User: What is the target, and where does the binder sit?

Expert: It is D,D-heptose 1,7-bisphosphate phosphatase from Bacteroidota. A helical minibinder of 79 residues covers a site made mostly of loops, mixing aromatic and charged side chains.

User: Here is the target: MKNKAIFLDRDGVINNDVGHYYIYKKDDFKLNENVILNLKKFQKNGFLLIIISNQGGISKGIYEKKDVEKVHNFLKKIFEKNGIFLKEIYYCPHHNDFENCICRKPDSLLLEKAISRFNIDVSKSYFVGDSERDIIAGKKVGMKTIKIEKNKFKISII

And the starting binder: MDYEDFEREYEKVKKKGLDAQIKWLEKVRRVNSPILAQLRKALPKAKGRLRADVERDIRELEEILKSNREKMEEVKRLL

A model of the two together, with the target as the first chain:
Amino acid sequence: MKNKAIFLDRDGVINNDVGHYYIYKKDDFKLNENVILNLKKFQKNGFLLIIISNQGGISKGIYEKKDVEKVHNFLKKIFEKNGIFLKEIYYCPHHNDFENCICRKPDSLLLEKAISRFNIDVSKSYFVGDSERDIIAGKKVGMKTIKIEKNKFKISII
Amino acid sequence: MDYEDFEREYEKVKKKGLDAQIKWLEKVRRVNSPILAQLRKALPKAKGRLRADVERDIRELEEILKSNREKMEEVKRLL
């Protein structure tokens, strides 16, 4: 039996990015309103929760993979305290040295990896994002997409 | 936060009064000016698509911070 999933972008969806061009410090990482409430509902309704994000600041020298991993560990702990269990967090750290980097959205590689690895039923799954890159990536794999207003986590129809 | 987000958020902050505007504009400058400096430092070493992206980020941050300064100057004239 295949699993259903909600895929989510990180910045502007899970966490608030108001005032920050980049979010890479734990102290700057603030959840958007209603994230916990809605993720608990999705999980109760049988969805796996998976985050897919572009972290191009790494290749630009603004922060490192270890900074991203610290933030992700912090996020996992907050979610666990609230009964939310992320199946996985994928991120693309690359940008340019692979001129044709295939893991960065709008490319769908990380989605394809998750779909195969976790046996995902695409027809019962959604990708939630705040940018066109998220919509394009989801459509490349035939997944339903929901574009939300940045920093306003409002999803009433899942 | 890109340039469009900055302008949209500022319209919300304007409704909260001059003190709120000053605090927010100072935060935006303080948080993001170091990022612009880091991008400018990275630019000479950047190649290909990375260079194009770094240049785009620099232009966008320059626009945000220019608008930020102009707004701060305007707010100070109202004090």

Expert: All structures and outcomes here are predictions, with no measured affinities behind them. Mutations are in the binder, and the residues they contact are the target's. Each step is compared with the parent sequence, the best design so far.

User: Asp5 in helix 1 forms a salt bridge with Lys150, and Leu61 in helix 3 rests on Tyr21. What does Asp5→Glu/Leu61→Phe do to the interaction?

Expert: It is predicted to loosen greatly, leaving no reliable pose. Both replacements are larger, so crowding is possible.

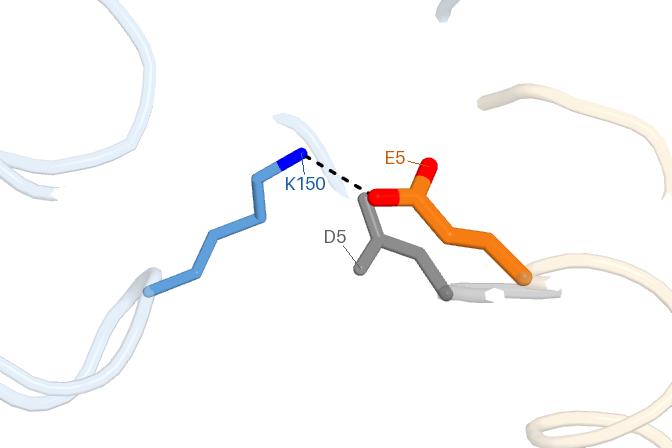
Asp5→Glu near Lys150, with old side chains gray, new ones orange and target residues blue. The close-ups each come from a single predicted structure, whose polar contacts are dashed; the description keeps to bonds found in a majority of the models.

User: N-terminal Met1 lies along Asp17 to His20, Lys12 in helix 1 nears Lys152, and Asp53 in helix 3 hydrogen-bonds to His95. Would Met1→Gln/Lys12→Glu/Asp53→Tyr bind better or worse?

Expert: Worse, by prediction. Gln1 bonds to Gly19's backbone, Glu12 has no steady partner, and Tyr53 leans on His95 and Asp97. Binder Asp5 loses its salt bridge, which may contribute.

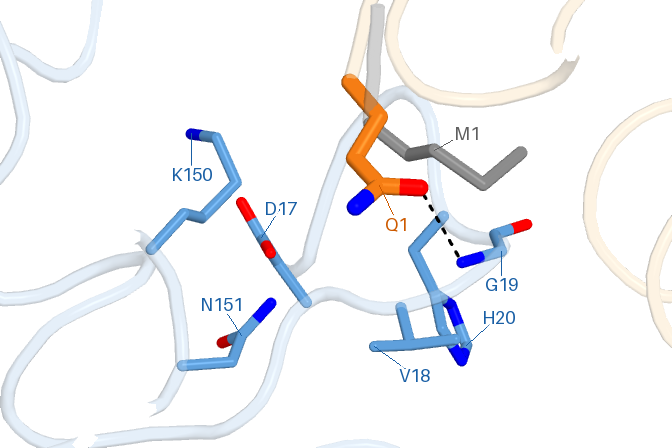
Met1→Gln beside Asp17 to His20.

User: Asn32 in helix 2 bonds to the Gly19 and Tyr21 backbones. Asp57 in helix 3 bonds to Tyr21 and Tyr22 and pairs with Lys60. Does Asn32→Phe/Asp57→Leu favour binding?

Expert: The model strongly disfavours it and finds no dependable pose. Neither hydrophobic side chain can make those bonds, a likely cause.

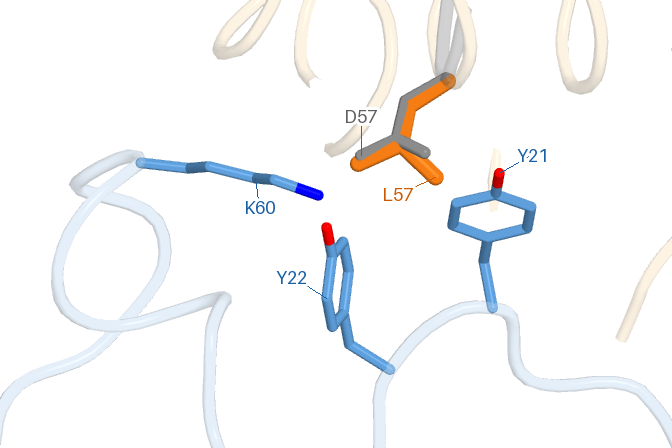
Asp57→Leu, overlaid on the earlier pose, near Tyr21, Tyr22 and Lys60.

User: In helix 3, Asp53 hydrogen-bonds to His95 and Glu60 to Tyr21. Could Asp53→Ala/Glu60→Gln give a tighter hold?

Expert: Yes, a tighter hold is predicted, and this becomes the parent sequence. Both keep their packing but lose the hydrogen bonds. Shedding charges that are costly to pull from water may outweigh that.

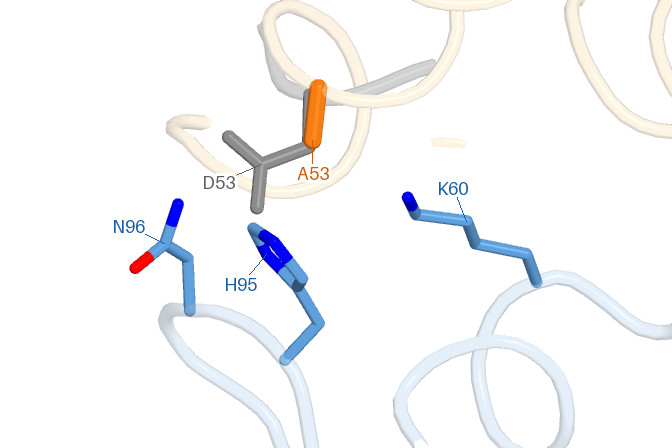
Asp53→Ala near Lys60, His95 and Asn96.

User: N-terminal Asp2 grazes Tyr21, Tyr10 in helix 1 has no steady partner, and Leu50 in helix 3 packs against Ser59 and Lys60. Is Asp2→Gly/Tyr10→Phe/Leu50→Thr tolerated?

Expert: No, predicted affinity falls. Gly2 and Phe10 add no contacts, while Thr50 switches to Asn96 and Phe98. Binder Met1 loses its backbone bond to Asp17, perhaps because glycine loosens the terminus.

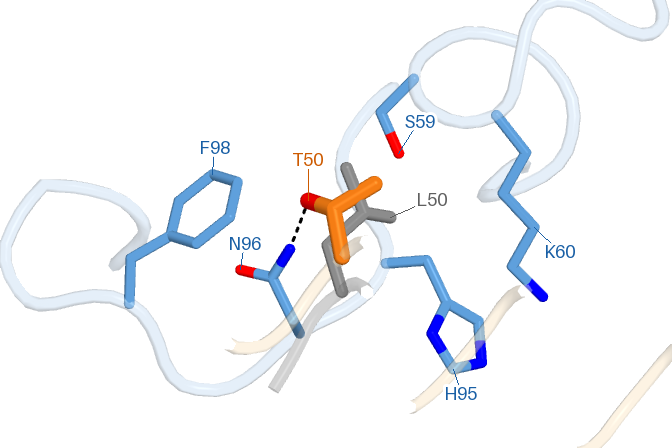
Leu50→Thr among Ser59, Lys60, Asn96 and Phe98.

User: Gln38 in helix 2 bonds to Ile62's backbone, and Leu50 rests on Ser59 and Lys60. Should I worry about Gln38→Tyr/Leu50→Tyr?

Expert: Yes, binding is predicted to worsen. Tyr38 bonds to Gly61's backbone and Tyr50 to Lys60's, but binder Ile35 leaves Tyr24 and Val54 leaves Lys60. The rings may displace their neighbours.

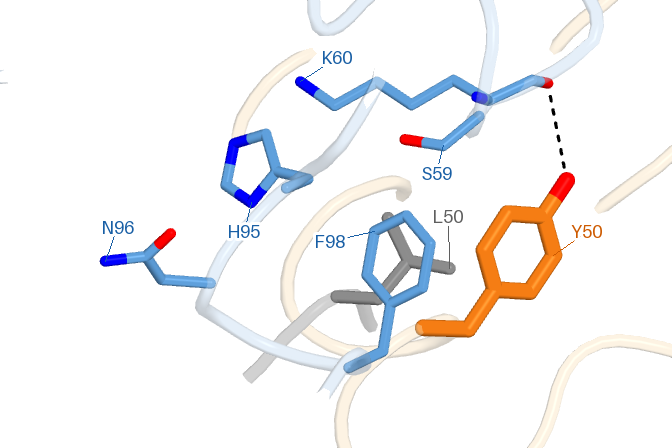
Leu50→Tyr near Ser59, Lys60 and Phe98.

User: Ile35 in helix 2 touches Tyr22, Tyr24 and Ile62, Gln38 bonds to Ile62, and Asp57 holds Tyr21, Tyr22 and Lys60. What does Ile35→Gly/Gln38→Leu/Asp57→His do?

Expert: The modelled interaction loosens sharply, with no trustworthy pose. Glycine removes packing and histidine removes the negative charge; either could be responsible.

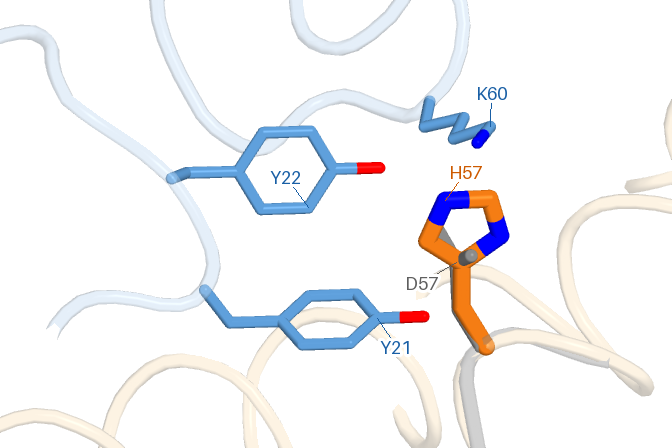
Asp57→His, overlaid on the earlier pose, near Tyr21, Tyr22 and Lys60.

User: Gln38 meets Ile62, while Leu50 and Asp57 both meet Lys60. Is Gln38→Val/Leu50→Asn/Asp57→Ile better or worse?

Expert: Far worse in the prediction, which settles on no pose. Target Lys60 probably loses both its charge partner and nonpolar cover.

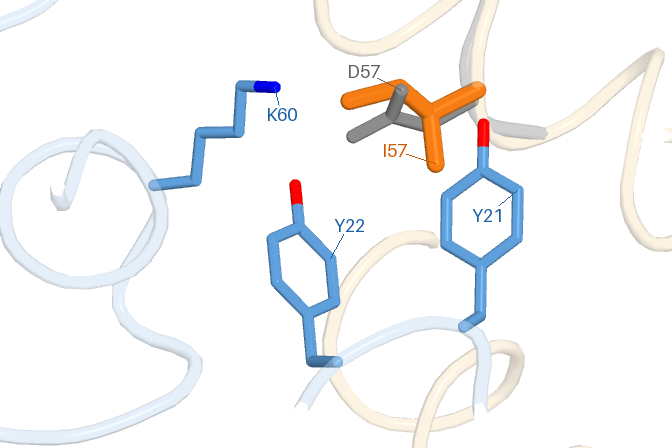
Asp57→Ile, overlaid on the earlier pose, near Tyr21, Tyr22 and Lys60.

User: Asp5 touches Lys150, Arg49 in helix 3 touches Asn96, and Leu61 touches Tyr21. Does Asp5→Gly/Arg49→Glu/Leu61→Phe favour binding?

Expert: It is heavily disfavoured in the model, and placement is uncertain. Glu49 might repel target Asp97, though Phe61, shared with the first step, is also suspect.

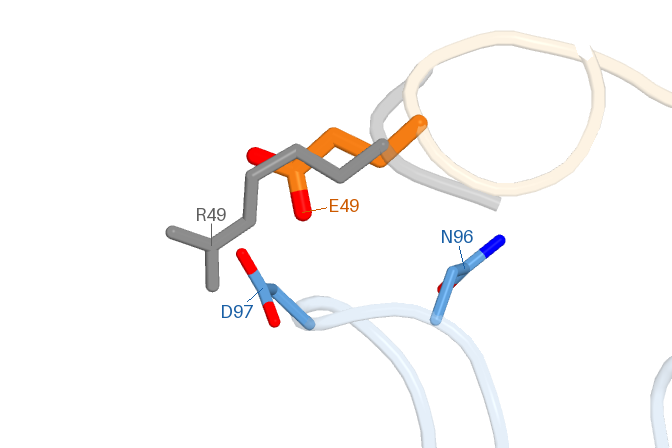
Arg49→Glu near Asn96 and Asp97.

User: Ile35 touches Tyr22, Tyr24 and Ile62, Gln38 bonds to Ile62, and Arg56 in helix 3 brushes Tyr21 and His95. Could Ile35→Val/Gln38→Met/Arg56→Glu tighten the hold?

Expert: Yes, the computed hold is tighter, making this the parent sequence. Val35 keeps Tyr22 and Ile62, Met38 packs on Ile62, and Glu56 only skims Tyr21. Binder Arg49 gains a salt bridge with Asp97. That bridge and the nonpolar packing could both help.

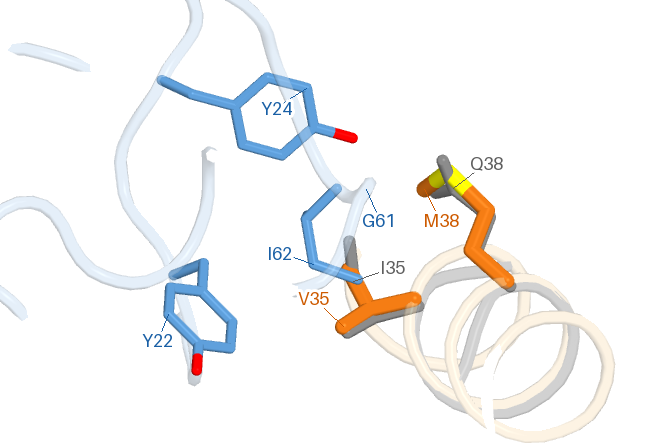
Ile35→Val/Gln38→Met near Tyr22, Tyr24 and Ile62.

User: Val35 sits against Tyr22 and Ile62, and Ala42 in helix 2 grazes Lys60. Is Val35→Leu/Ala42→Glu tolerated?

Expert: No, much predicted affinity is lost. Leu35 keeps only Tyr22, Glu42 still just grazes Lys60, and Arg49's salt bridge disappears. The added bulk may shift the binder.

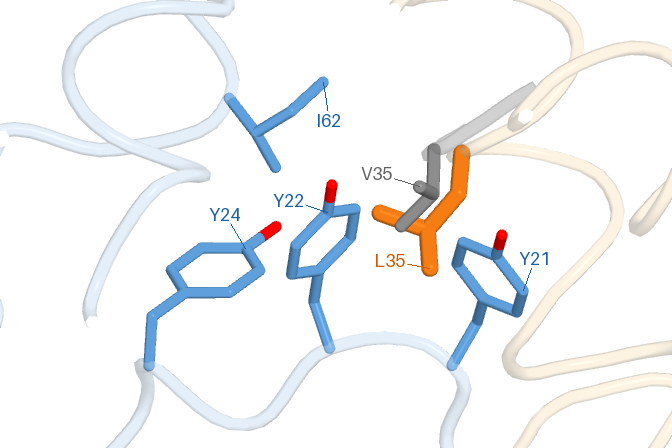
Val35→Leu among Tyr21, Tyr22, Tyr24 and Ile62.

User: Met1 lines Asp17 to His20, Leu39 in helix 2 touches Lys60 and Ile62, and C-terminal Leu79 has no steady partner. Should I worry about Met1→Gln/Leu39→Ala/Leu79→Gln?

Expert: No, predicted binding improves, and all three enter the parent sequence. Gln1 bonds to Gly19's backbone, Ala39 keeps Ile62, and Gln79 stays free. Binder Phe6 gains Gly19 and His20, and Lys27 bonds to Val18's backbone, suggesting a closer fit along that loop. Gln1 also appeared in a weaker variant, so it cannot simply take the credit.

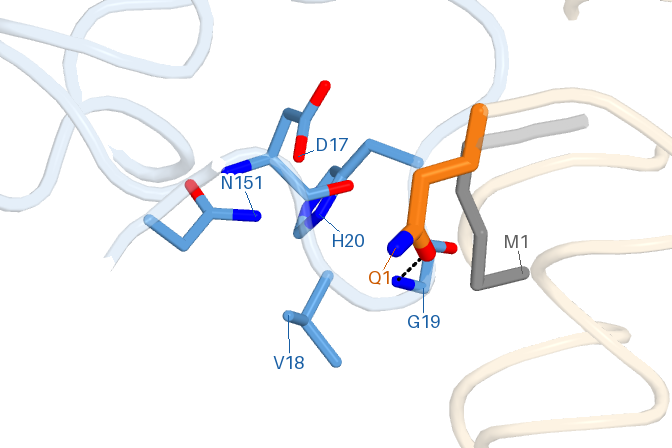
Met1→Gln beside Asp17 to His20.

User: Phe6 in helix 1 covers Gly19 and His20, Asn32 bonds to the Gly19 and Tyr21 backbones, and Ala39 touches Ile62. What does Phe6→Ile/Asn32→Arg/Ala39→Glu do?

Expert: The predicted interaction weakens drastically, without a convincing pose. Arginine may be too long for asparagine's bonds, and glutamate ill-suited to nonpolar Ile62.

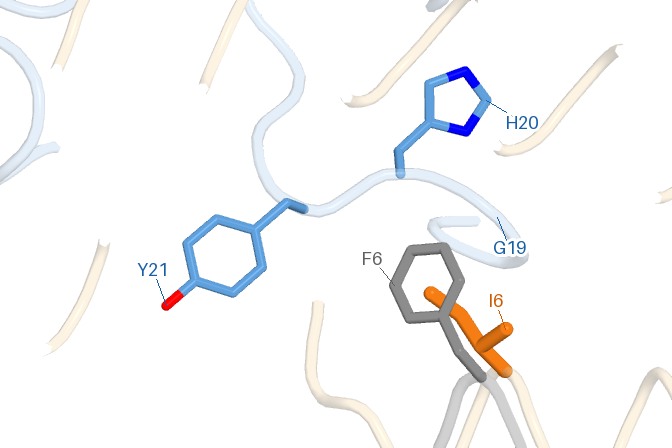
Phe6→Ile, overlaid on the earlier pose, near Gly19, His20 and Tyr21.

User: Gln1 bonds to Gly19, Val35 touches Tyr22, and Leu50 touches Ser59 and Lys60. Is Gln1→Met/Val35→Pro/Leu50→Thr better or worse?

Expert: Neither; it is predicted to bind about the same, and the parent sequence stays. Met1 loses the Gly19 bond but keeps the backbone bond to His20, while Pro35 and Thr50 make only glancing contact. The contacts do not explain this tolerance.

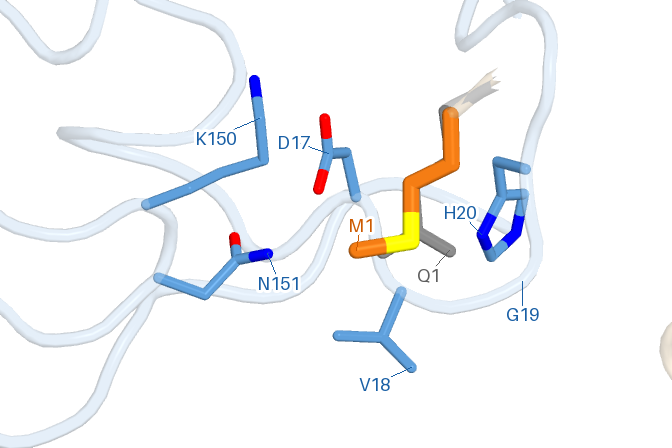
Gln1→Met beside Asp17 to His20.

User: Lys27 in helix 2 bonds to Val18's backbone, and Asp57 holds Tyr21, Tyr22 and Lys60. Does Lys27→Gln/Asp57→Glu favour binding?

Expert: The prediction strongly disfavours it, yielding no credible pose. Glutamate keeps the charge, so its extra length may matter, as may losing Lys27.

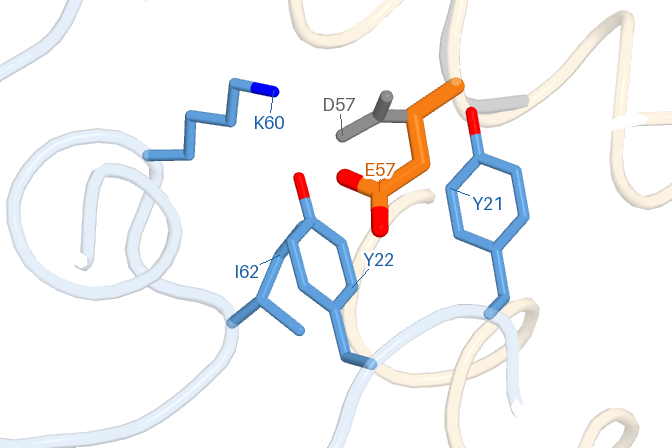
Asp57→Glu, overlaid on the earlier pose, near Tyr21, Tyr22 and Lys60.

User: Glu9 in helix 1 rests on Val18, and Asp57 has those same partners. Could Glu9→Lys/Asp57→Glu tighten the hold?

Expert: No, a far looser hold is expected, again without a reliable pose. Glu57 is common to both steps, strengthening the suspicion about length.

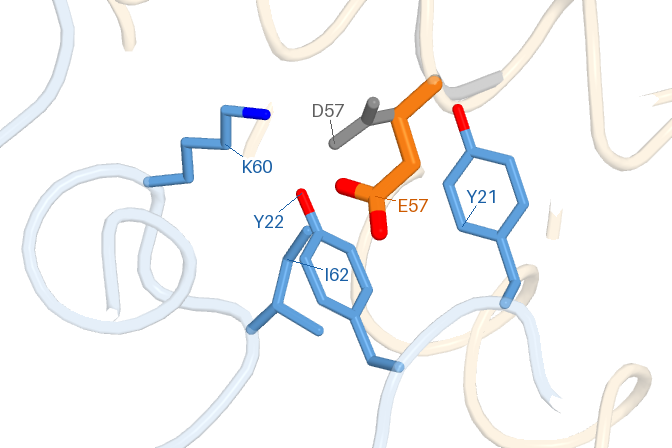
Asp57→Glu, overlaid on the earlier pose, among Tyr21, Tyr22, Lys60 and Ile62.

User: Glu9 and Lys27 both meet Val18, and Asp57 holds the tyrosines and Lys60. Is Glu9→Asp/Lys27→Arg/Asp57→Ala tolerated?

Expert: No, computed affinity drops steeply and the pose is unresolved. Two mutations preserve charge, so alanine's missing carboxylate is the likeliest cause.

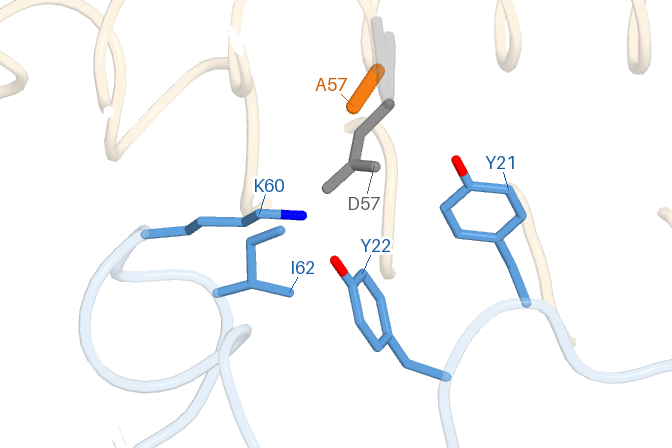
Asp57→Ala, overlaid on the earlier pose, near Tyr21, Tyr22 and Lys60.

User: Gln1 bonds to Gly19, and Asp57 to the tyrosines and Lys60. Should I worry about Gln1→Val/Asp57→Val?

Expert: Yes, predicted binding is far worse. Val1 loses the Gly19 bond. Val57 touches Tyr21, Tyr22, Lys60 and Ile62 but makes no polar bonds, so packing apparently cannot replace them.

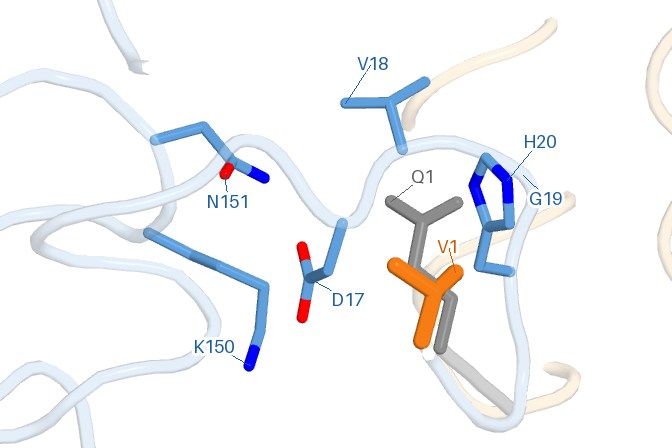
Gln1→Val beside Asp17 to His20.

User: Lys27 bonds to Val18's backbone, and Ile64 in helix 3 rests on Tyr21. What does Lys27→Phe/Ile64→Val do?

Expert: It greatly loosens the modelled interaction. Phe27 trades the bond for packing on Gly19 and His20, and shorter Val64 loses Tyr21. Binder Gln1 and Phe6 lose contacts with His20, perhaps displaced by the ring.

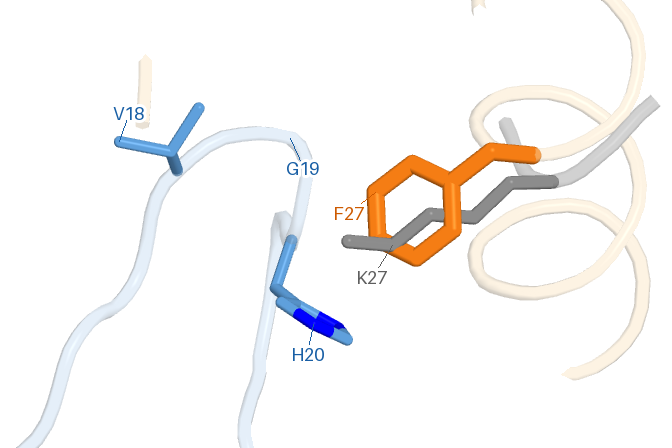
Lys27→Phe near Val18, Gly19 and His20.

User: Which design is best overall?

Expert: The one carrying Met1→Gln/Ile35→Val/Gln38→Met/Leu39→Ala/Asp53→Ala/Arg56→Glu/Glu60→Gln/Leu79→Gln, predicted to bind far better than the start.

Its sequence is: QDYEDFEREYEKVKKKGLDAQIKWLEKVRRVNSPVLAMARKALPKAKGRLRAAVEEDIRQLEEILKSNREKMEEVKRLQ

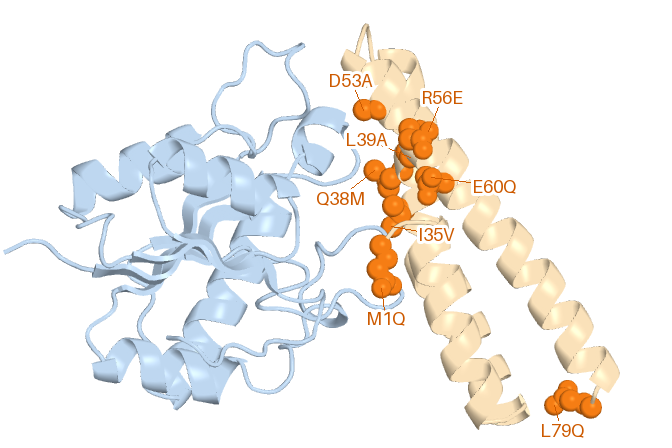
The final complex, target pale blue and binder pale orange, with changed side chains as orange spheres.

User: What does this target want from a binder?

Expert: The predictions favour a short acid, binder Asp57, between target Tyr21, Tyr22 and Lys60. Every variant replacing it fares far worse, though each carries other mutations too.

Along target Val18 to Tyr21, they favour backbone hydrogen bonds from binder Lys27 and Asn32, with packing from Phe6, Glu9, Trp24 and Val31. Binder Leu61 and Ile64 cover target Tyr21. Target Tyr22 and Ile62 suit modest nonpolar side chains, namely binder Val35, Met38 and Ala39, while target Asp97 suits the positive Arg49.

They also favour uncharged residues at binder positions 53 and 60. Avoid replacing Asp57 or the backbone-bonding side chains, and be wary of new aromatic rings at the interface, which appear only in variants predicted to bind worse.